Designing a minibinder for a Bacteroidota transcriptional regulator

An arginine, long and positively charged, stands among methionines and aromatic rings in the largely helical site considered here. The target is an HTH-type transcriptional regulator from Bacteroidota, possibly a single domain of it, and the binder is a 72-residue minibinder.

Target sequence: MTDQKQIAYLERVGRMWEEVGLTFIGGKILGYLLICGKPSVSFQELVDELRVSKASVSNNIKALTGIRFIKMTKPEGSRKSYYKPNNINMADLMQERTALFDLYADVMDEGLSHLSNQDSDAAKFMTETRDFYRWMKAKMPQLLEEYRSSKNQ

Starting binder sequence: GKDLKEELKEFLDQFKRFAKLRAKLIREIAKDSDSSSSPRFIRILQQALDNFKDMSAFFSFLLESLDDDDHH

Modelled complex:
Amino acid sequence: MTDQKQIAYLERVGRMWEEVGLTFIGGKILGYLLICGKPSVSFQELVDELRVSKASVSNNIKALTGIRFIKMTKPEGSRKSYYKPNNINMADLMQERTALFDLYADVMDEGLSHLSNQDSDAAKFMTETRDFYRWMKAKMPQLLEEYRSSKNQ
Amino acid sequence: GKDLKEELKEFLDQFKRFAKLRAKLIREIAKDSDSSSSPRFIRILQQALDNFKDMSAFFSFLLESLDDDDHH
């Protein structure tokens, strides 16, 4: 199933995932599901094709499912769980995530009120994180609209 | 104003910096007994930091898609 061009792509996605603080294997699983040419893929196929442990596949499937990049399905007549990319539009998924930005900014404000040293590195980063979440909340609708418009051309 | 690719790169750079300092931030909050008064607060803080990682993964993927379309 997996040829050398596909293997190189999976490794590129895996390394991109690592750069943003996610797992190499999680990126490879998502990449495989996107390019494998199948509507869904079994747990055992992920183990076999990516040549990683069952524990690693299980942990990364839980992580990817938790952030809704993939979903589990059970085809008619099968007792096995299969996995596929989530059908949710990526801009819509991002928009859902922005609904929590004010909560996260408020949590940073709460954390700041508990710090004894307002000049500490932690205080500076909480302030920047809060300000960044608020800025993103204000900017995200325009960014997503520009993205959607670019794809409809 | 900045174009879309520059804004996405700034988000990605911020997420990388925050991921680097996440453990230090949590450790300092846990040391201050007033700021670490409940496990719920620590969980929400971790969720907020993890959300930046998830968003940066999406932005990295989107940036790759835009670069492929724009380069010839």

Structures and outcomes alike are computed, not measured: each sequence change is judged from a predicted interface. Every step makes substitutions in the binder and is compared with the working design, the best one so far.

1. Q: The starting binder has no reliable modelled placement on the target, so its contacts are unknown. What do R17K and K24R, both in its first helix, do? A: The variant ranks about level with the start and still has no dependable placement. Both substitutions keep a positive charge, which may be why little changes. Neither is kept.

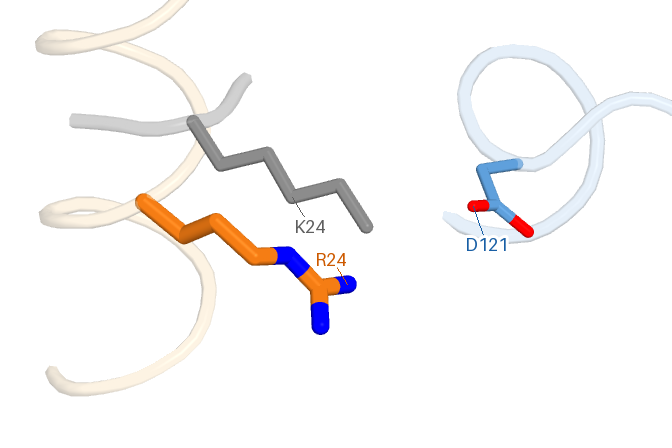
K24R is shown with target D121, with the old side chain in gray, the new one in orange and the target in blue. These views use one predicted model apiece and draw its polar contacts as dashes; only those that persist from model to model count as bonds in the text.

2. Q: What if F11V shrinks a side chain in the first helix while S56W enlarges one in the third? A: The pair is predicted to bind worse and is dropped. With the binder's position still uncertain, contacts cannot explain the result or single out either substitution.

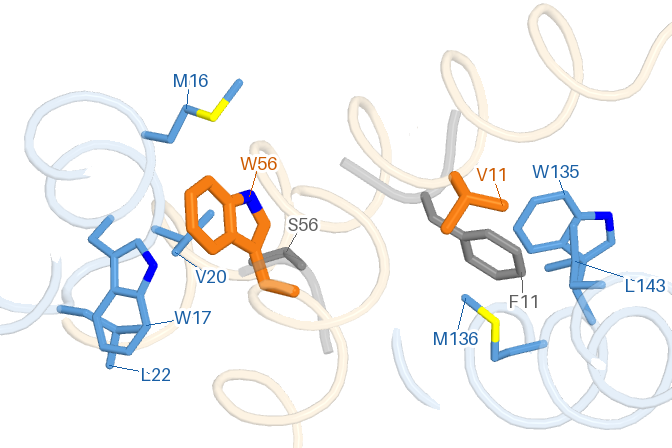
F11V and S56W are shown with target M16, W17, V20, L22, W135, M136 and L143.

3. Q: How does F59N, which puts a small amide in place of a ring in the third helix, fare? A: It ranks lower, so F59 stays. No trustworthy complex emerges, but because the substitution is made alone, it suggests that this position prefers a large nonpolar side chain.

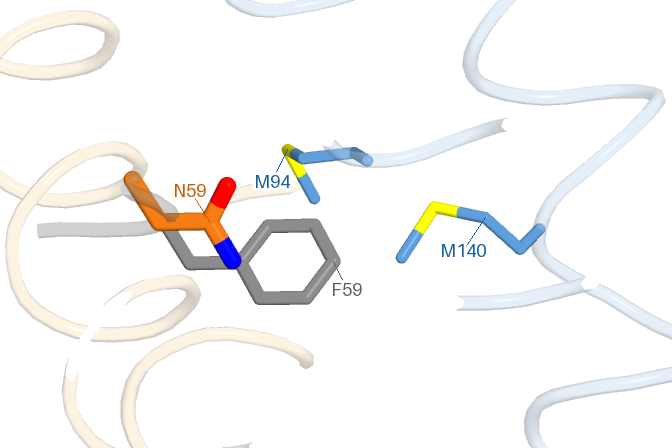
F59N is shown with target M94 and M140.

4. Q: Two more phenylalanines lie in the third helix. What follows from F41P and F52W? A: The predicted effect is negative, and both are discarded. Proline can disrupt a helix and tryptophan needs extra room, but the binder remains unplaced, so these are only possibilities.

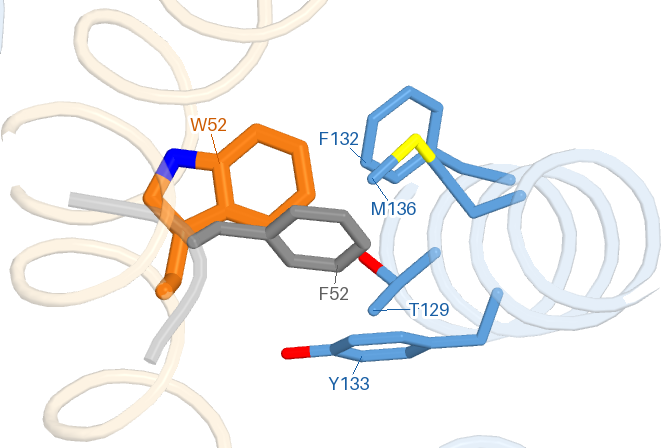
F52W is shown with target T129, F132, Y133 and M136.

5. Q: S37R adds a positive charge to the second helix and F58E a negative one to the third, neither old residue having known contacts. What happens? A: The variant ranks far higher and becomes the working design. The binder now has a credible placement, with E58 lying against target F69, M90 and M94 and forming a salt bridge with target R97. Binder R37 makes no consistent contact. Glutamate plausibly suits this spot because its carbon stem can pack while its tip meets the arginine, though neither substitution is tested alone.

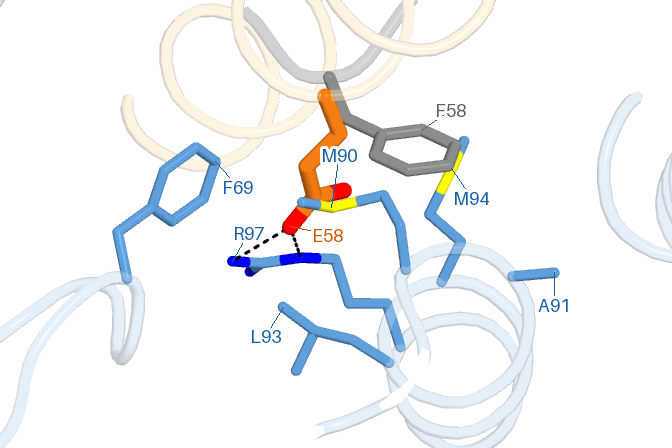
F58E is shown with target F69, M90, M94 and R97.

6. Q: Binder D54, a helical turn from E58, touches target I67 and also forms a salt bridge with target R97. What does D54V do? A: It is predicted to bind better and is carried forward. V54 gives up the salt bridge and rests against target I67 and F69. Nearby, binder F61 moves from target F69 to M90, and binder Q47 gains contact with target Y104. A nonpolar side chain probably suits this greasy patch, especially as E58 already offers the arginine a partner.

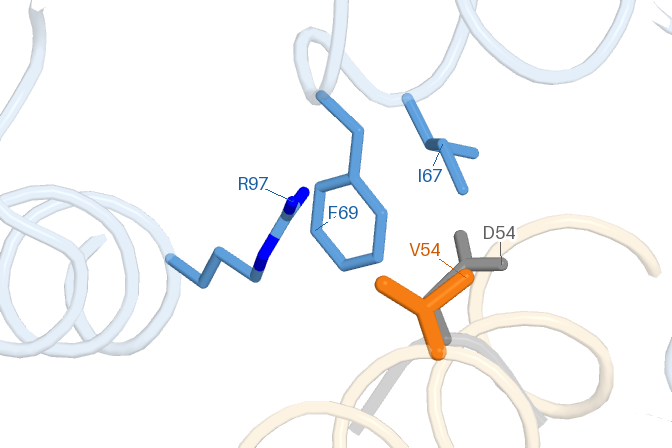
D54V is shown with target I67, F69 and R97.

7. Q: In the third helix, A48 sits against target Y104 and makes a backbone hydrogen bond to target Y133, while K53 touches target G21 and L22. What comes of A48M with K53Q? A: This variant is expected to be a weaker binder and is set aside. M48 additionally packs against target M108 and Y133, and Q53 hydrogen-bonds to the backbone of target G21. However, binder R17 loses its salt bridge to target E128, and binder K24 and F41 lose contacts too. The local gains may come at the cost of the wider fit.

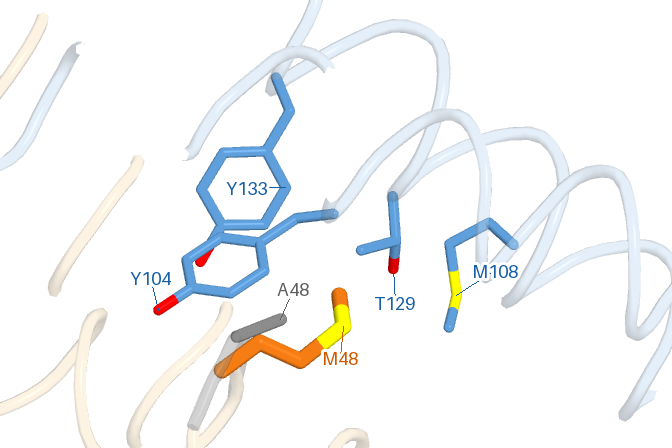
A48M is shown with target Y104, M108, T129 and Y133.

8. Q: With A48 still against target Y104 and K53 against target G21 and L22, how do A48Y and K53R compare? A: They rank much lower and are not kept. Y48 reaches target M108 and Y133 but loses the backbone hydrogen bond, while R53 keeps the lysine's contacts. Target E128 switches its salt bridge from binder R17 to binder R22. As with methionine, bulk at position 48 may shift the helices, although position 53 also changes both times.

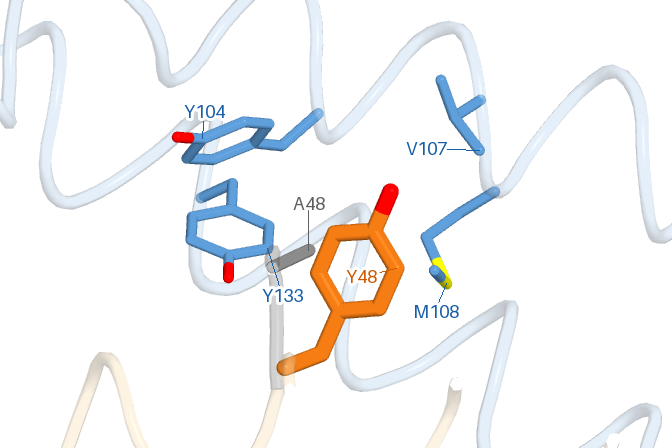
A48Y is shown with target Y104, V107, M108 and Y133.

9. Q: In the first helix, L4 touches target E146 and Y147, and K16 touches target V20 and forms a salt bridge with target E19. What about L4Y with K16A? A: The pair is computed to be unfavorable, leaving the working design unchanged. Y4 adds a hydrogen bond to target S150, and binder E7 gains a salt bridge to target K139, but A16 only grazes target V20. Losing the lysine's charge pairing and packing may outweigh those gains.

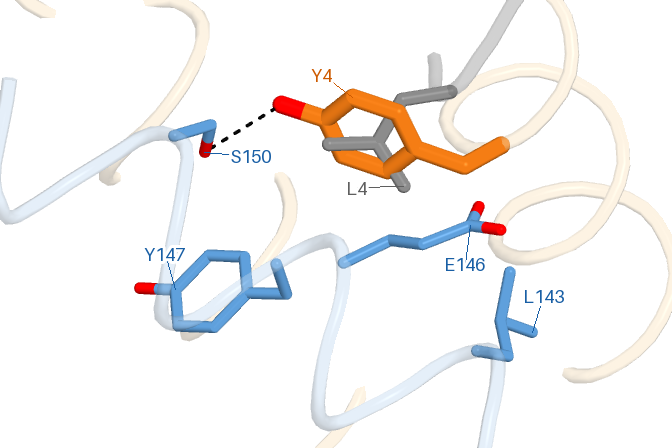
L4Y is shown with target L143, E146, Y147 and S150.

10. Q: In the third helix, I44 lies against target L103, Y104 and V107, and Q47 against target Y104. What if I44Q and Q47I exchange these side chains? A: The predicted effect is positive, and both enter the working design. Q44 touches only target V107, while I47 stays on target Y104. Binder L25 and L45 gain contact with target M126, and binder V54 with target R97. Moving the nonpolar group along the helix may seat the binder better, but the credit belongs to the pair.

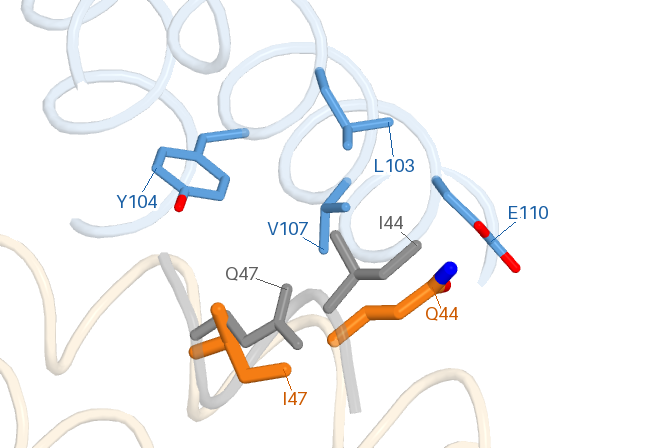
I44Q and Q47I are shown with target L103, Y104, V107 and E110.

11. Q: Binder L8, in the first helix, rests on target L143. How does the larger ring of L8F fare? A: It is predicted to bind worse, so leucine stays. F8 also reaches target Y147, and binder F11 gains target F132 and M140. Yet binder V54 and M55 both lose contact with target R97, and M55 also leaves target M94. The ring may tilt the binder, loosening the third helix.

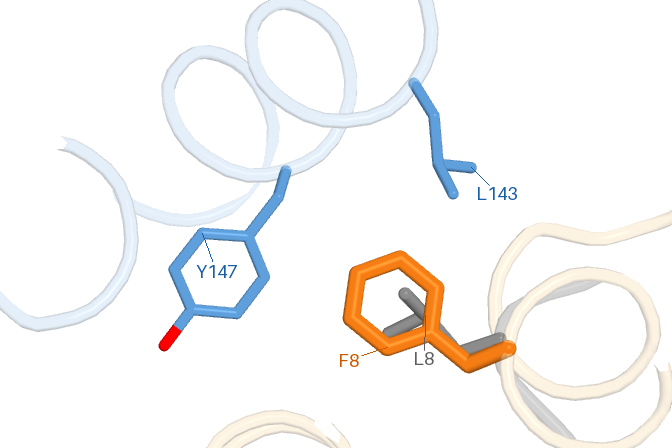
L8F is shown with target L143 and Y147.

12. Q: Binder F18, in the first helix, covers target E128, T129 and F132, and A48 adjoins target Y104. What is the effect of F18K with A48M? A: A much weaker binder is expected, and both are dropped. K18 keeps target F132 and forms a salt bridge with target E128, but leaves target T129. M48 again extends to target M108 and Y133. Binder R17 and K24 lose their salt bridges to target E128 and D121. The lysine seems to take over an existing charge partner while giving up aromatic packing, though the methionine may share the blame.

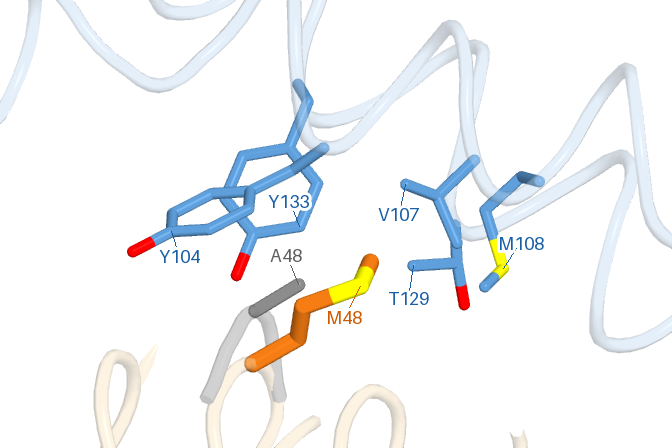
A48M is shown with target Y104, V107, M108, T129 and Y133.

13. Q: What if F18K, at the same patch around target F132, is paired with K53Q, beside target G21 and L22? A: The variant ranks lower and is not adopted. K18 now touches target F125 and F132 without a salt bridge, and Q53 hydrogen-bonds to the backbone of target V20 and G21. Binder R17 again loses target E128. Both lysine variants lose contact with target T129, hinting that a ring fills this spot better, though F18K is never isolated.

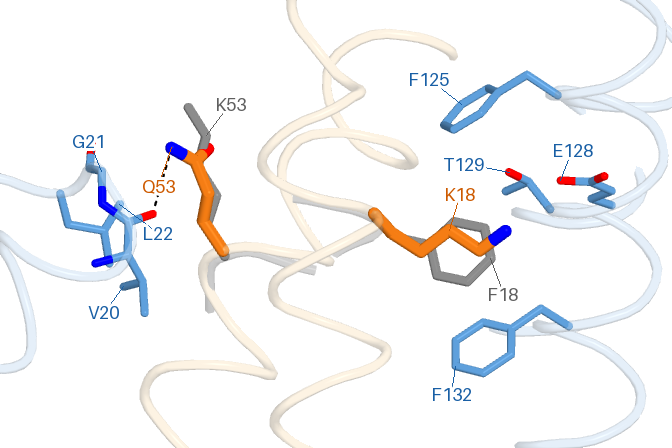
F18K and K53Q are shown with target V20, G21, L22, F125, E128, T129 and F132.

14. Q: In the third helix, N51 touches target Y104 and hydrogen-bonds to target Y133, while F61 nestles against target M16, L30 and M90. What do N51H and F61W bring? A: The predicted effect is strongly negative, so neither stays. H51 touches target R97, F101 and Y104 but lacks the hydrogen bond, and W61 trades target L30 for L34. Either the lost polar link or an oversized ring could be responsible.

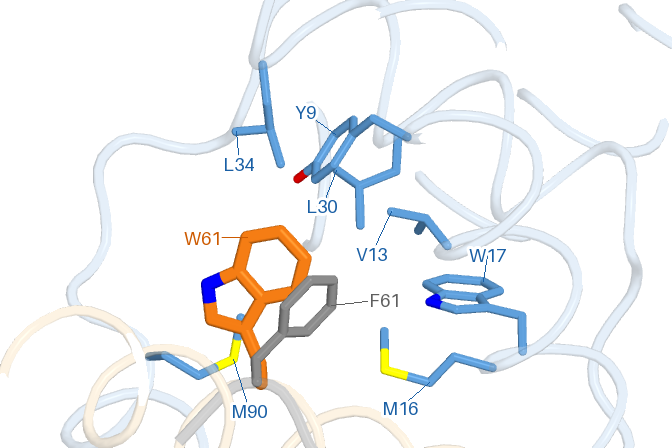
F61W is shown with target M16, W17, L30, L34 and M90.

15. Q: Binder L8 contacts target L143, and N51 contacts target Y104 and Y133. How does L8R with N51G turn out? A: It ranks far lower and is discarded. The binder no longer has a reliable placement, so no new contacts can be read. Arginine brings charge to a nonpolar contact, while glycine removes the amide and tends to destabilize helices. Either could contribute.

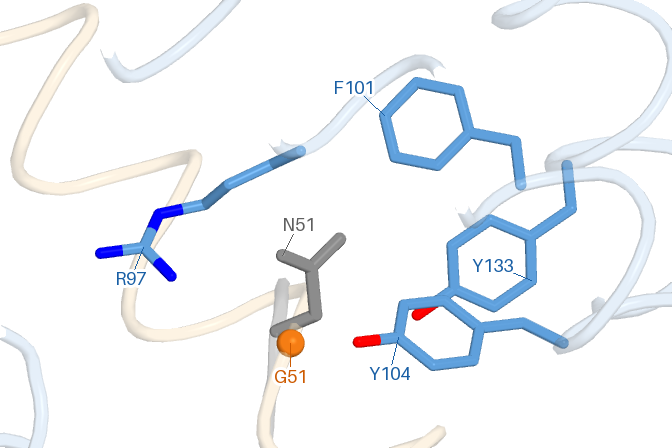
N51G is shown with target R97, F101, Y104 and Y133.

16. Q: L25, in the first helix, lies against target A122, F125 and M126, and A57, in the third, just brushes target W17, V20, L22 and F69. What results from L25F with A57V? A: The ranking is essentially unchanged, and the working design stands. V57 packs against target W17 and F69, while F25 loses target A122. Binder K20 gains a salt bridge to target E19 as binder K24 loses its own to target D121. Gains and losses may cancel.

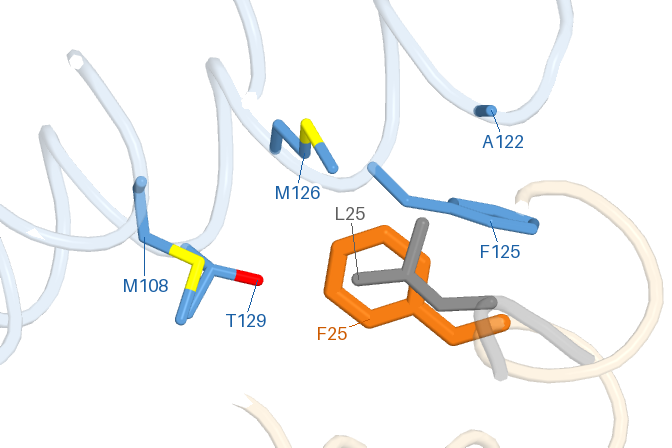
L25F is shown with target M108, A122, F125, M126 and T129.

The best design overall is the one from step 10. It carries S37R, I44Q, Q47I, D54V and F58E, ranks far above the start and has a confidently predicted interface.

Final binder sequence: GKDLKEELKEFLDQFKRFAKLRAKLIREIAKDSDSSRSPRFIRQLQIALDNFKVMSAEFSFLLESLDDDDHH

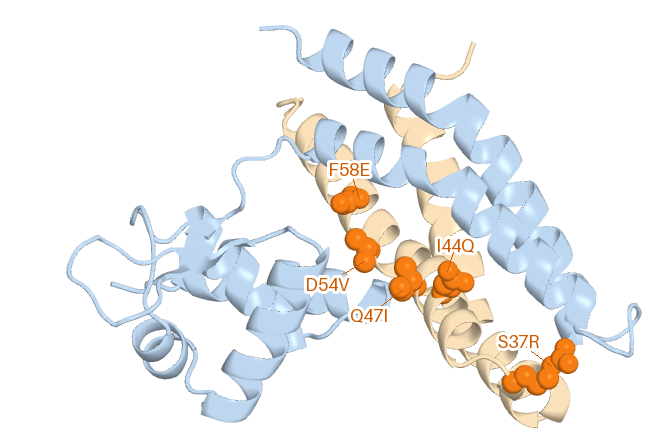
The whole final complex is shown with the target in pale blue, the binder in pale orange and the side chains that differ from the start as orange spheres.

For this target, the predictions favor a broad nonpolar face, built from the binder's first and third helices, with a few well-placed polar groups. In the third helix, they favor glutamate at 58 beside target R97, valine at 54 on target I67 and F69, and glutamine at 44 combined with isoleucine at 47 near target V107 and Y104. Phenylalanines at 52, 59 and 61 cover the patches around target F132, M94 and M90, respectively, while a small A48 and the amide of N51 fit against target Y104 and Y133.

In the first helix, the predictions favor leucine at 8 on target L143 and aromatic packing from F11, F15 and F18 around target F132 and M136. Positive charges at 16, 17 and 24 pair with target E19, E128 and D121.

The models argue against phenylalanine at 8, asparagine at 59 and aspartate at 54. Less certainly, since these are tested only in pairs, they disfavor bulk at 48, lysine at 18 and replacing K53 or N51. An added local contact is worth little in these predictions when the rest of the interface loosens.